The target, a mobilization protein from Caballeronia mineralivorans, presents a helical surface where leucines and isoleucines lie among arginines, glutamates and glutamines. A binder must cover the greasy patches without leaving nearby charges stranded from water.

Target sequence: MSSDSEMRQRSESVRLRLTPEEYAMIGKRAEECGMTVSAFLRATALGRRTRHITTSRIIDTLVRLGNEQRRIVGLIKHLRGEDLLTASERGVLLHQIEVAQQAVIGAIGRIDHAGEGN

The starting design is a 72-residue minibinder with two helices: SITKEDVDRIFDSADKVFDELFNLFLSALEEEAEDEEDRPMSEERRKRLEEIKEAYKQILSNLREKLKAALA

Predicted starting complex, target first:
């Protein structure tokens, strides 16, 4: 008679007593991560990273952009290997992609860690 | 062998991913600008962010055209 309860169920529970302040703070942190309090506490206790929803999307998109930039770098190196670019031209083009990468890093600082002049 | 169309495809993909990222940056900044005390600072950061976008797009455009010109 337990087949309905066996599908992807957590069978164990624990109860916590919290001060009103602790409850409010934990609830706020869970909400900032887009999680229920139970899910947030479980993830944190198991050492899983929790992230703000907007931050998670930015990080995932940065990984994808890094992949695109690596494809461009590979293209520059390939054309140099085919002697379609001079060594000087390769150097200039690789420097330009580095500058573009630094621009993205600067933009990140304005979102997450722009601690100056705020 | 690599064609001019291949170069355009690679750069179009990079442009789309960057546009997505830039819109996420703008969305994050607009969420922070709901307080009136933060509004002038957020407008300055938006302007700076737009300058960064333009610089990035110009660099990518120059790279695209140079690589296409290198192909016979």
């Amino acid at each position: 008679m337990s087949s309905d309860s066996e599908m992807r169920q957590r069978s164990e529970s624990v109860r916590l007593r919290l001060t009103p302040e602790e409850y409010a703070m934990i609830g706020k942190r869970a909400e900032e991560c887009g999680m229920t309090v139970s899910a947030f506490l479980r993830a944190t206790a198991l050492g899983r990273r929790t992230r703000h929803i907007t931050t998670s999307r930015i990080i995932d998109t940065l990984v994808r952009l890094g992949n695109e930039q690596r494809r461009i770098v590979g293209l520059i190196k390939h054309l140099r290997g085919e002697d379609l670019l001079t060594a000087s031209e390769r150097g200039v083009l690789l420097h330009q992609i580095e500058v573009a990468q630094q621009a993205v890093i600067g933009a990140i600082g304005r979102i997450d860690h722009a601690g100056e002049g705020n | 062998s690599i064609t001019k169309e291949d170069v355009d495809r690679i750069f179009d993909s990079a442009d789309k991913v960057f546009d997505e990222l830039f819109n996420l940056f703008l969305s994050a900044l607009e969420e922070e600008a709901e307080d009136e005390e933060d509004r002038p600072m957020s407008e300055e950061r938006r302007k700076r962010l737009e300058e960064i976008k333009e610089a990035y797009k110009q660099i990518l455009s120059n790279l695209r055209e140079k690589l296409k010109a290198a192909l016979a």

All structures here are computed, and every outcome is a judgment of a modelled interface, with nothing measured. Each trial edits the binder and compares it with the parent, the best design so far.

## Trial 1

What happens when Ile10 goes to Leu and Leu67 to Tyr? The pair is predicted to be very harmful. In the parent, Ile10 rests on target Arg71, and Leu67 nestles among target Leu75, Ile76 and Leu79. The variant yields no reliable complex. Tyrosine's ring and hydroxyl may suit that greasy cluster poorly, though either edit could be responsible.

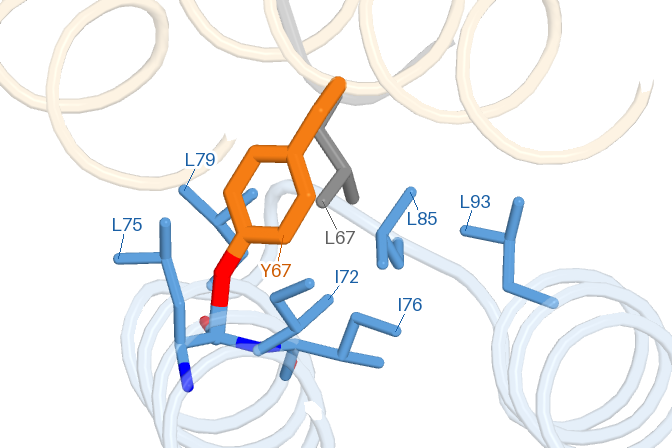
Leu67 to Tyr near target Leu75, Ile76 and Leu79, with the old side chain gray, the new one orange and target residues blue. Dashes in these pictures mark polar contacts in a single prediction; the text counts only contacts that most of the models share.

## Trial 2

How do Phe25 to Lys and Ala28 to Gln fare? They come out ahead in the prediction, and both are carried forward. Phe25 covered target Ile58, Ala107, Ile108 and Ile111; lysine retains Ile108, while Gln28 brushes target Arg51, Thr54, Thr55 and Ile58. Binder Phe18 gains target Val104, and binder Arg48 leaves target Arg110. Relief of that like-charge pairing may help, but neither edit can be credited alone.

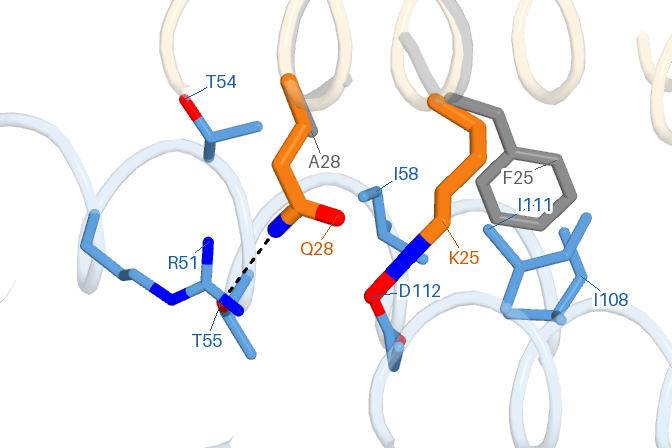
Phe25 to Lys and Ala28 to Gln near target Thr55, Ile58 and Ile108, with the old binder overlaid on the new pose.

## Trial 3

What follows from Leu21 to Ala with Leu49 to Asp? This variant underperforms in silico. Leu21 spans target Ile58, Thr61 and Leu62, whereas alanine reaches only Thr61, probably leaving nonpolar surface uncovered. Leu49 had no lasting contact, and Asp49 just grazes target Ala107.

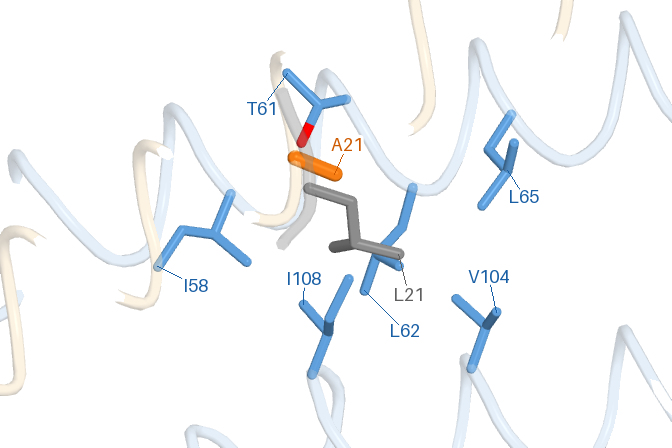
Leu21 to Ala beside target Ile58, Thr61 and Leu62.

## Trial 4

What is the effect of Leu24 to Lys and Leu29 to Asn? Together they are predicted to impair binding severely. Leu24 lies against target Arg57 and Ile58, which lysine only skims. A positive charge beside arginine, replacing a nonpolar contact, is a plausible cause. Position 29 holds no steady contact in either form.

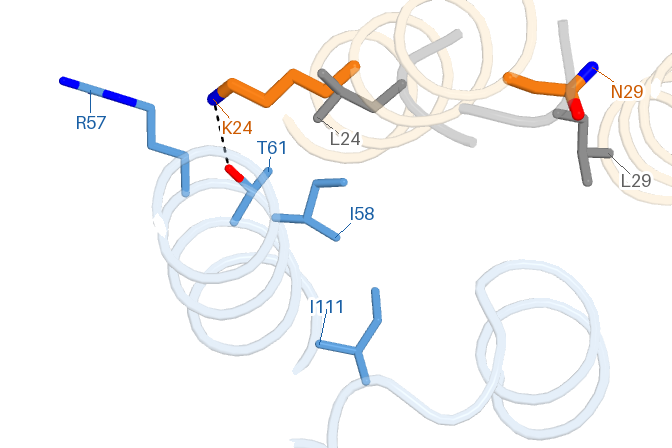
Leu24 to Lys and Leu29 to Asn, with target Arg57, Ile58 and Thr61.

## Trial 5

Where do Phe11 to Ala and Leu24 to Ile leave the design? It comes out behind in the prediction. Alanine gives up the contact Phe11 made with target Ile72, while Ile24 still meets target Arg57 and Ile58. The missing ring is the more visible loss, although isoleucine's different branching may also matter.

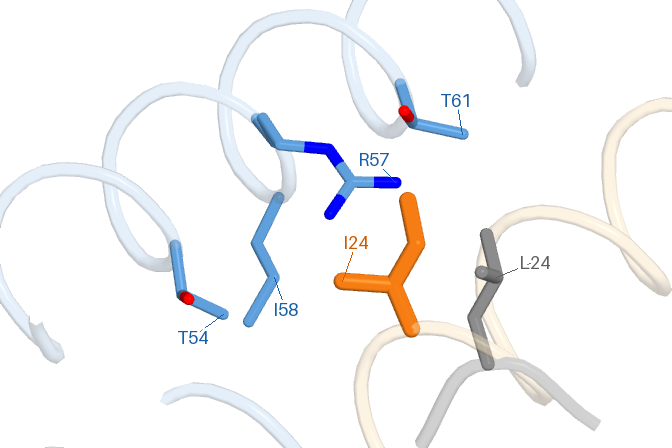
Leu24 to Ile beside target Arg57 and Ile58.

## Trial 6

What do Ile59 to Phe and Leu67 to Phe achieve? They are predicted to be harmful. Phe59 keeps target Gln96 and Ala100 and adds Ile97; Phe67 keeps target Leu75, Ile76 and Leu79 and adds Ile72. The contacts alone do not explain the result. As with Tyr67, a rigid ring may fit less comfortably than leucine.

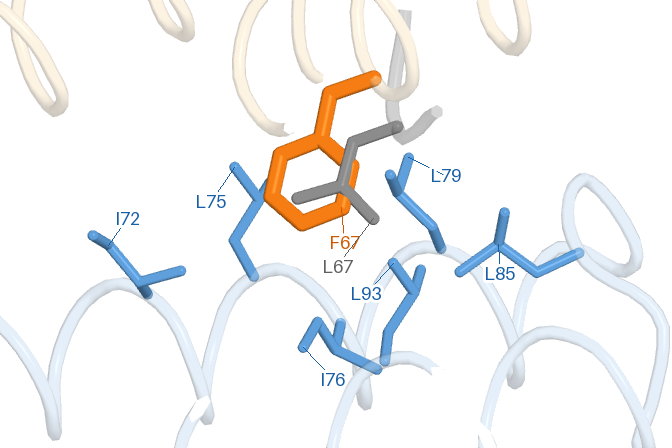
Leu67 to Phe among target Ile72, Leu75, Ile76 and Leu79.

## Trial 7

How does the binder respond to Val7 to Glu and Glu36 to Ser? It falls far behind in the prediction. Glu7 still touches target Leu75, as valine did, but the binder moves and its Ile2 loses target Leu75 and His78. Setting a carboxylate against leucine is probably costly. Position 36 makes no steady contact before or after.

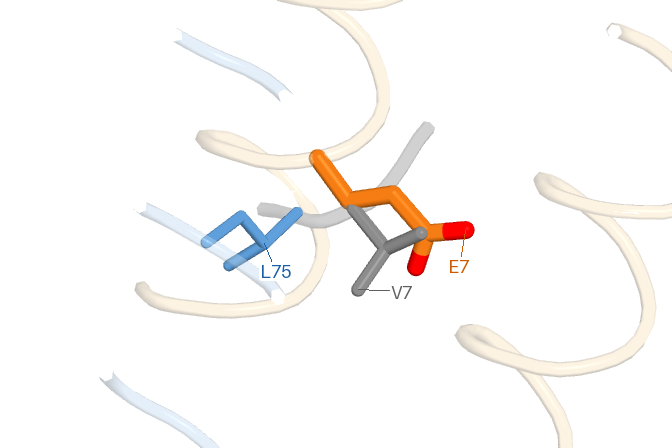
Val7 to Glu beside target Leu75.

## Trial 8

What comes of Phe11 to Asn with Glu34 to Asp? The combination underperforms badly in silico. Asparagine only grazes target Ile72, where Phe11 sat firmly. Asp34 loses glutamate's contact with target Arg8, but keeps a salt bridge to target Arg10 and adds one to target Arg48. Together with Ala11, this suggests that position 11 needs nonpolar bulk.

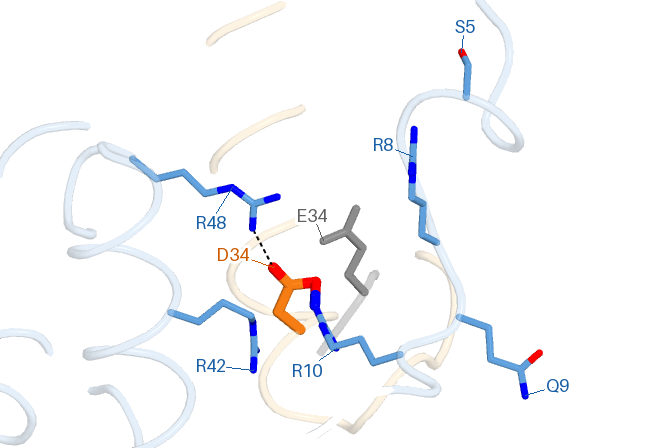
Glu34 to Asp with target Arg8, Arg10 and Arg48.

## Trial 9

How do Val17 to Thr and Leu29 to Ile compare with the parent? They are predicted to impair binding. Val17 fits against target Arg64, Leu65 and Glu68, and threonine loses Glu68. Though similar in shape, it swaps a methyl for a hydroxyl, which may be unwelcome beside Leu65. Position 29 again has no lasting contact.

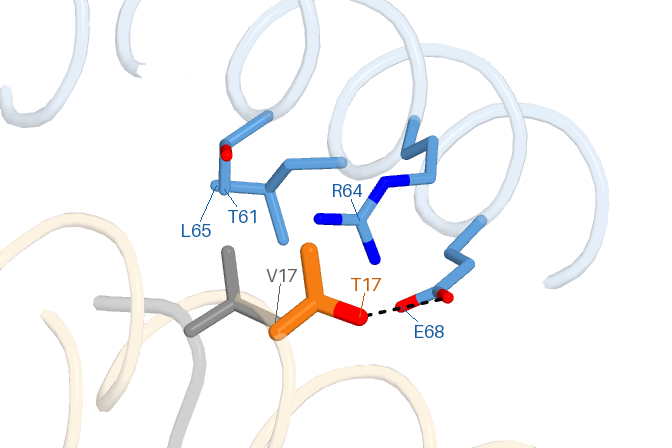
Val17 to Thr near target Arg64, Leu65 and Glu68.

## Trial 10

What results from Asp6 to Ile and Ile52 to Ala? The pair is predicted to be helpful, and this variant becomes the parent. Position 6 has no steady target contact either way. Ile52 leaned on target Ala107, while alanine only brushes Ala103 and Ala107. Binder Lys25 gains target Ile58, and binder Glu34 and Asp35 lose salt bridges to target Arg10 and Arg42. A smaller residue might let the helices settle, but the contacts offer no clear explanation.

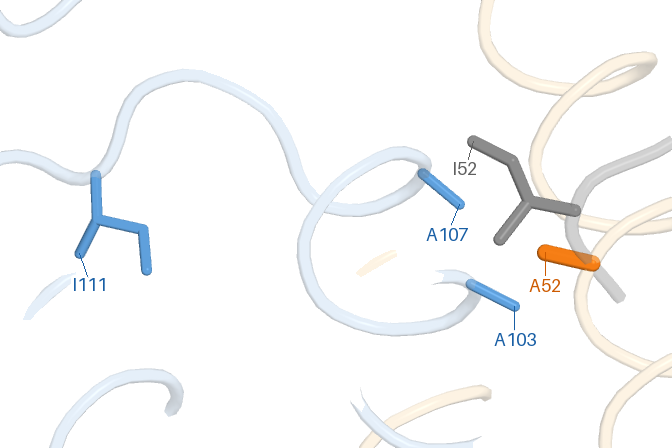
Ile52 to Ala facing target Ala103, Ala107 and Ile111.

## Trial 11

What about Glu37 to Met and Asp38 to Pro? These edits come out behind in the prediction. Neither original residue holds the target; Met37 merely grazes target Asp4, and binder Lys25 loses target Ile58. The cause is unclear, though proline could alter the backbone early in the second helix.

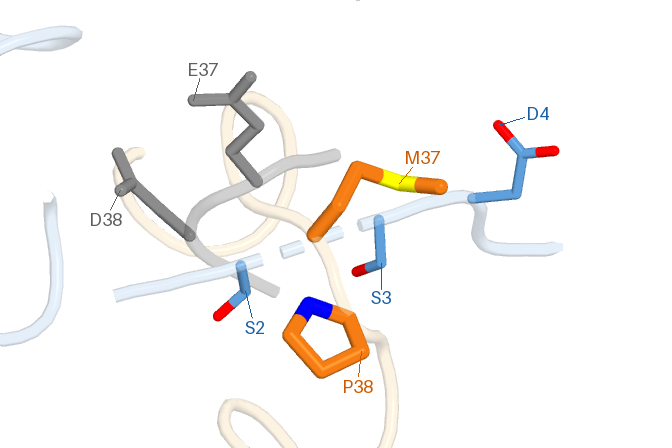
Glu37 to Met and Asp38 to Pro with target Ser2, Ser3 and Asp4, the old binder overlaid on the new pose.

## Trial 12

How does Val17 to Gly perform alongside Leu71 to Met? The variant is predicted to impair binding greatly. Glycine abandons target Arg64, Leu65 and Glu68, scarcely reaching Thr61. Met71 meets target Leu79 more firmly than leucine did. Removing the side chain at 17 probably leaves a gap and loosens the helix.

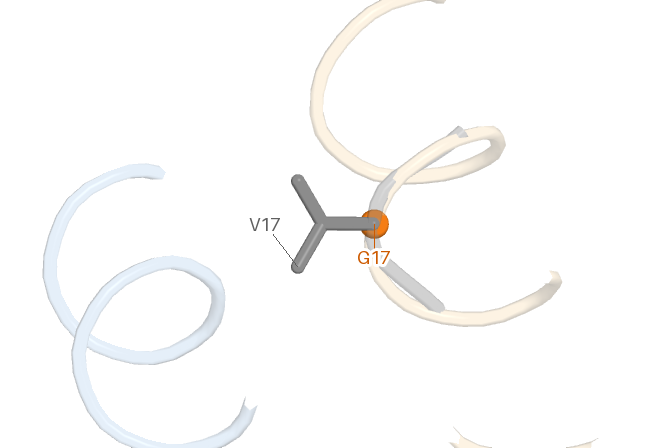
Val17 to Gly, with the old binder overlaid on the new pose and no target residue near enough to draw.

## Trial 13

What happens with Leu21 to Ser and Glu37 to Lys? They underperform by a wide margin in silico. Here the parent's Leu21 touches target Ile58, Thr61, Leu62 and Ile108, while Glu37 has no steady partner. The variant cannot be placed with confidence. Like Ala21, serine is probably too small for this recess, and it is polar too.

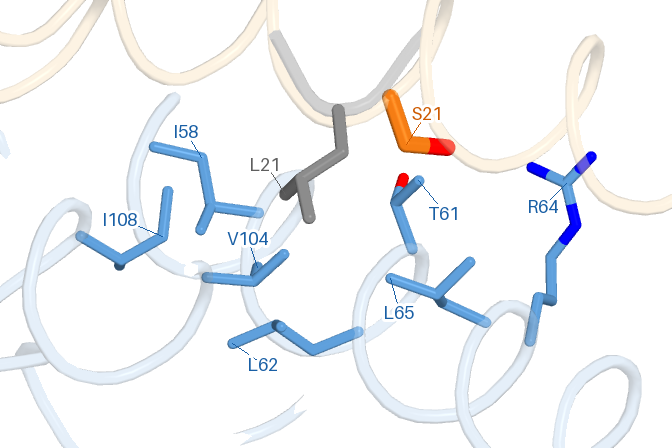
Leu21 to Ser near target Ile58, Leu62 and Ile108, with the variant overlaid on the earlier pose.

## Trial 14

What do Val17 to Pro and Glu20 to Ser do? The edits are predicted to be highly harmful. Val17 met target Arg64, Leu65 and Glu68, while Glu20 touched target Thr61 and formed a salt bridge with Arg64. No dependable complex emerges. Proline may distort the helix and serine cannot replace the charge, but their effects are inseparable here.

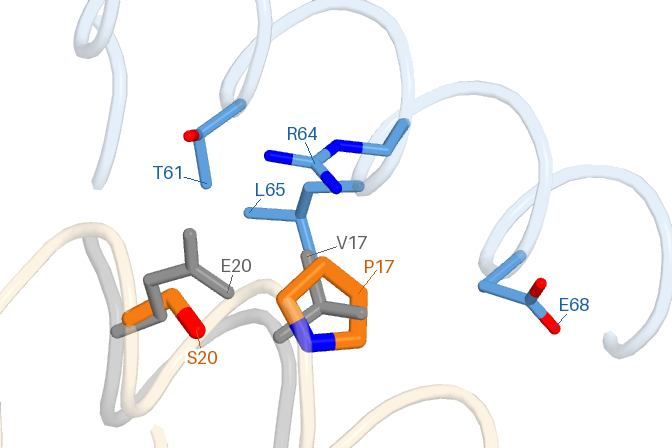
Val17 to Pro and Glu20 to Ser near target Thr61, Arg64, Leu65 and Glu68.

## Trial 15

How do Ile2 to Ser and Ile59 to Lys turn out? The design underperforms in silico. Serine lets go of target Leu75 and His78, and Lys59 keeps target Val99 and Ala100 but loses Gln96. The binder repositions, its Lys25 trading target Ile58 and Ile108 for a salt bridge to Asp112. That pairing apparently cannot repay the lost nonpolar contact.

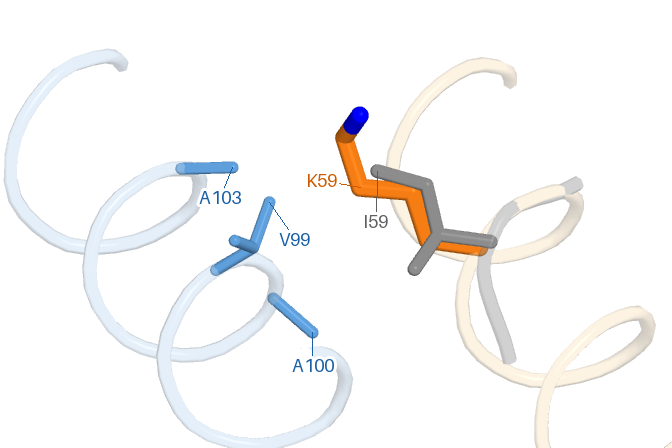
Ile59 to Lys near target Val99, Ala100 and Ala103, with the old binder overlaid on the new pose.

## Trial 16

Where does Leu67 to Val with Ala70 to Leu land? It comes out far behind in the prediction. Valine only skims target Leu75 and Leu79 and loses Ile76, while Leu70 firms up a contact with target Leu85. With the earlier rings, this suggests that position 67 needs leucine's particular reach and shape.

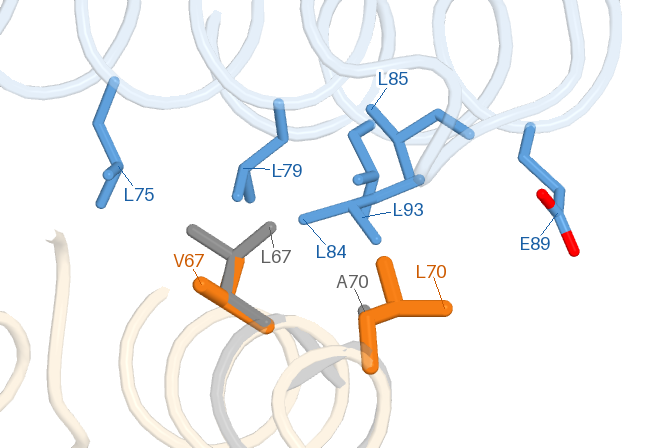
Leu67 to Val and Ala70 to Leu near target Leu75, Leu79 and Leu85, with the old binder overlaid on the new pose.

## Trial 17

What changes with Ile2 to Val and Ser13 to Arg? The pair is predicted to be harmless but brings no clear gain, so the parent stays. Val2 keeps target Leu75 and His78 and adds Leu79. Ser13 hydrogen-bonded to target Glu68 and Arg71; arginine forms a salt bridge with Glu68 but sits near the positive Arg71. Attraction and repulsion may cancel.

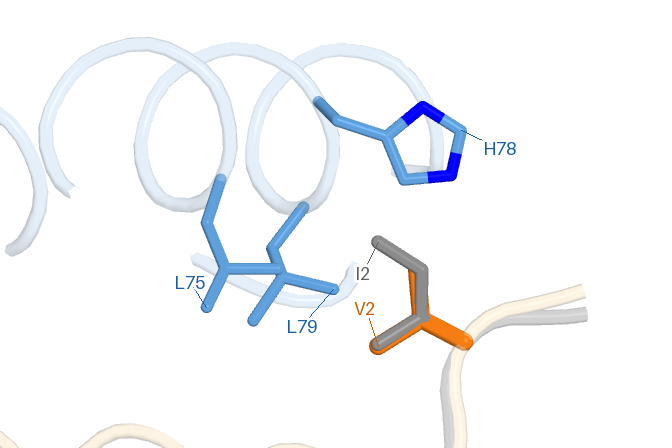
Ile2 to Val near target Leu75, His78 and Leu79, with the old binder overlaid on the new pose.

## Trial 18

What is the outcome of Leu24 to Val and Leu71 to Ser? They are predicted to impair binding sharply. Val24 still meets target Arg57 and Ile58, Ser71 keeps a faint touch on target Leu79 but not Leu84, and binder Gln28 loses its hydrogen bond to target Thr55. These changes seem small for such a drop. Valine, like Ile24, branches near the backbone and may suit this helical position poorly.

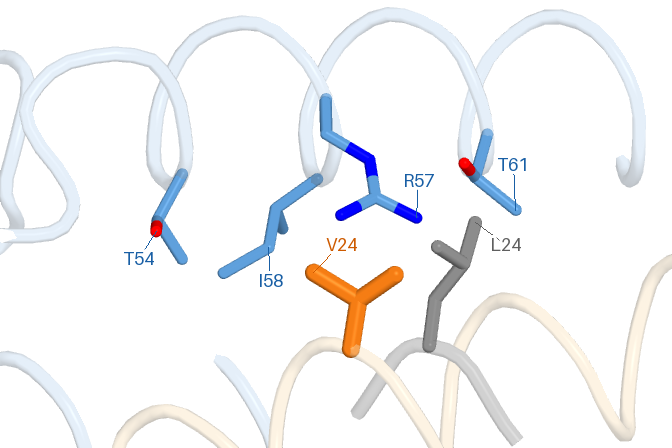
Leu24 to Val beside target Arg57 and Ile58.

## The resulting design

The best design is that of trial 10, carrying Asp6 to Ile, Phe25 to Lys, Ala28 to Gln and Ile52 to Ala. It outperforms the start in silico, with a confidently modelled interface.

Final sequence: SITKEIVDRIFDSADKVFDELFNLKLSQLEEEAEDEEDRPMSEERRKRLEEAKEAYKQILSNLREKLKAALA

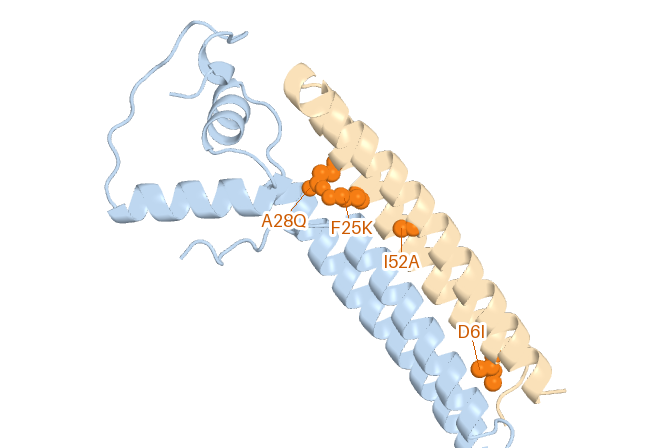
The final complex, with the target pale blue, the binder pale orange and side chains that differ from the start as orange spheres.

## What the target wants

The predictions favor a long nonpolar stripe on the binder, although paired edits leave each position's share uncertain. On the first helix, Val7 covers target Leu75, Phe11 covers Ile72, Val17 meets Leu65, and Leu21 and Leu24 gather around Ile58. Just before that helix, position 2 accepts isoleucine or valine. On the second helix, the favored residues are Ile59 against target Val99 and Ala100 and Leu67 among Leu75, Ile76 and Leu79; the unedited Tyr56 and Leu63 fill in alongside.

Polar residues in the favored model border this stripe: binder Ser13 pairs with target Glu68 and Arg71, Glu20 with Arg64, Gln28 with Thr55, and Glu32 with Arg51. Lys25 lays its chain against target Ile58 and Ile108 and hydrogen-bonds to the Ile108 backbone, and alanine suffices at 52.

The predictions argue against shrinking the stripe's side chains or making them polar, against rings at 59 and 67, against isoleucine or valine at 24, and against glycine or proline at 17. They favor a close match of shape over simply adding bulk or salt bridges.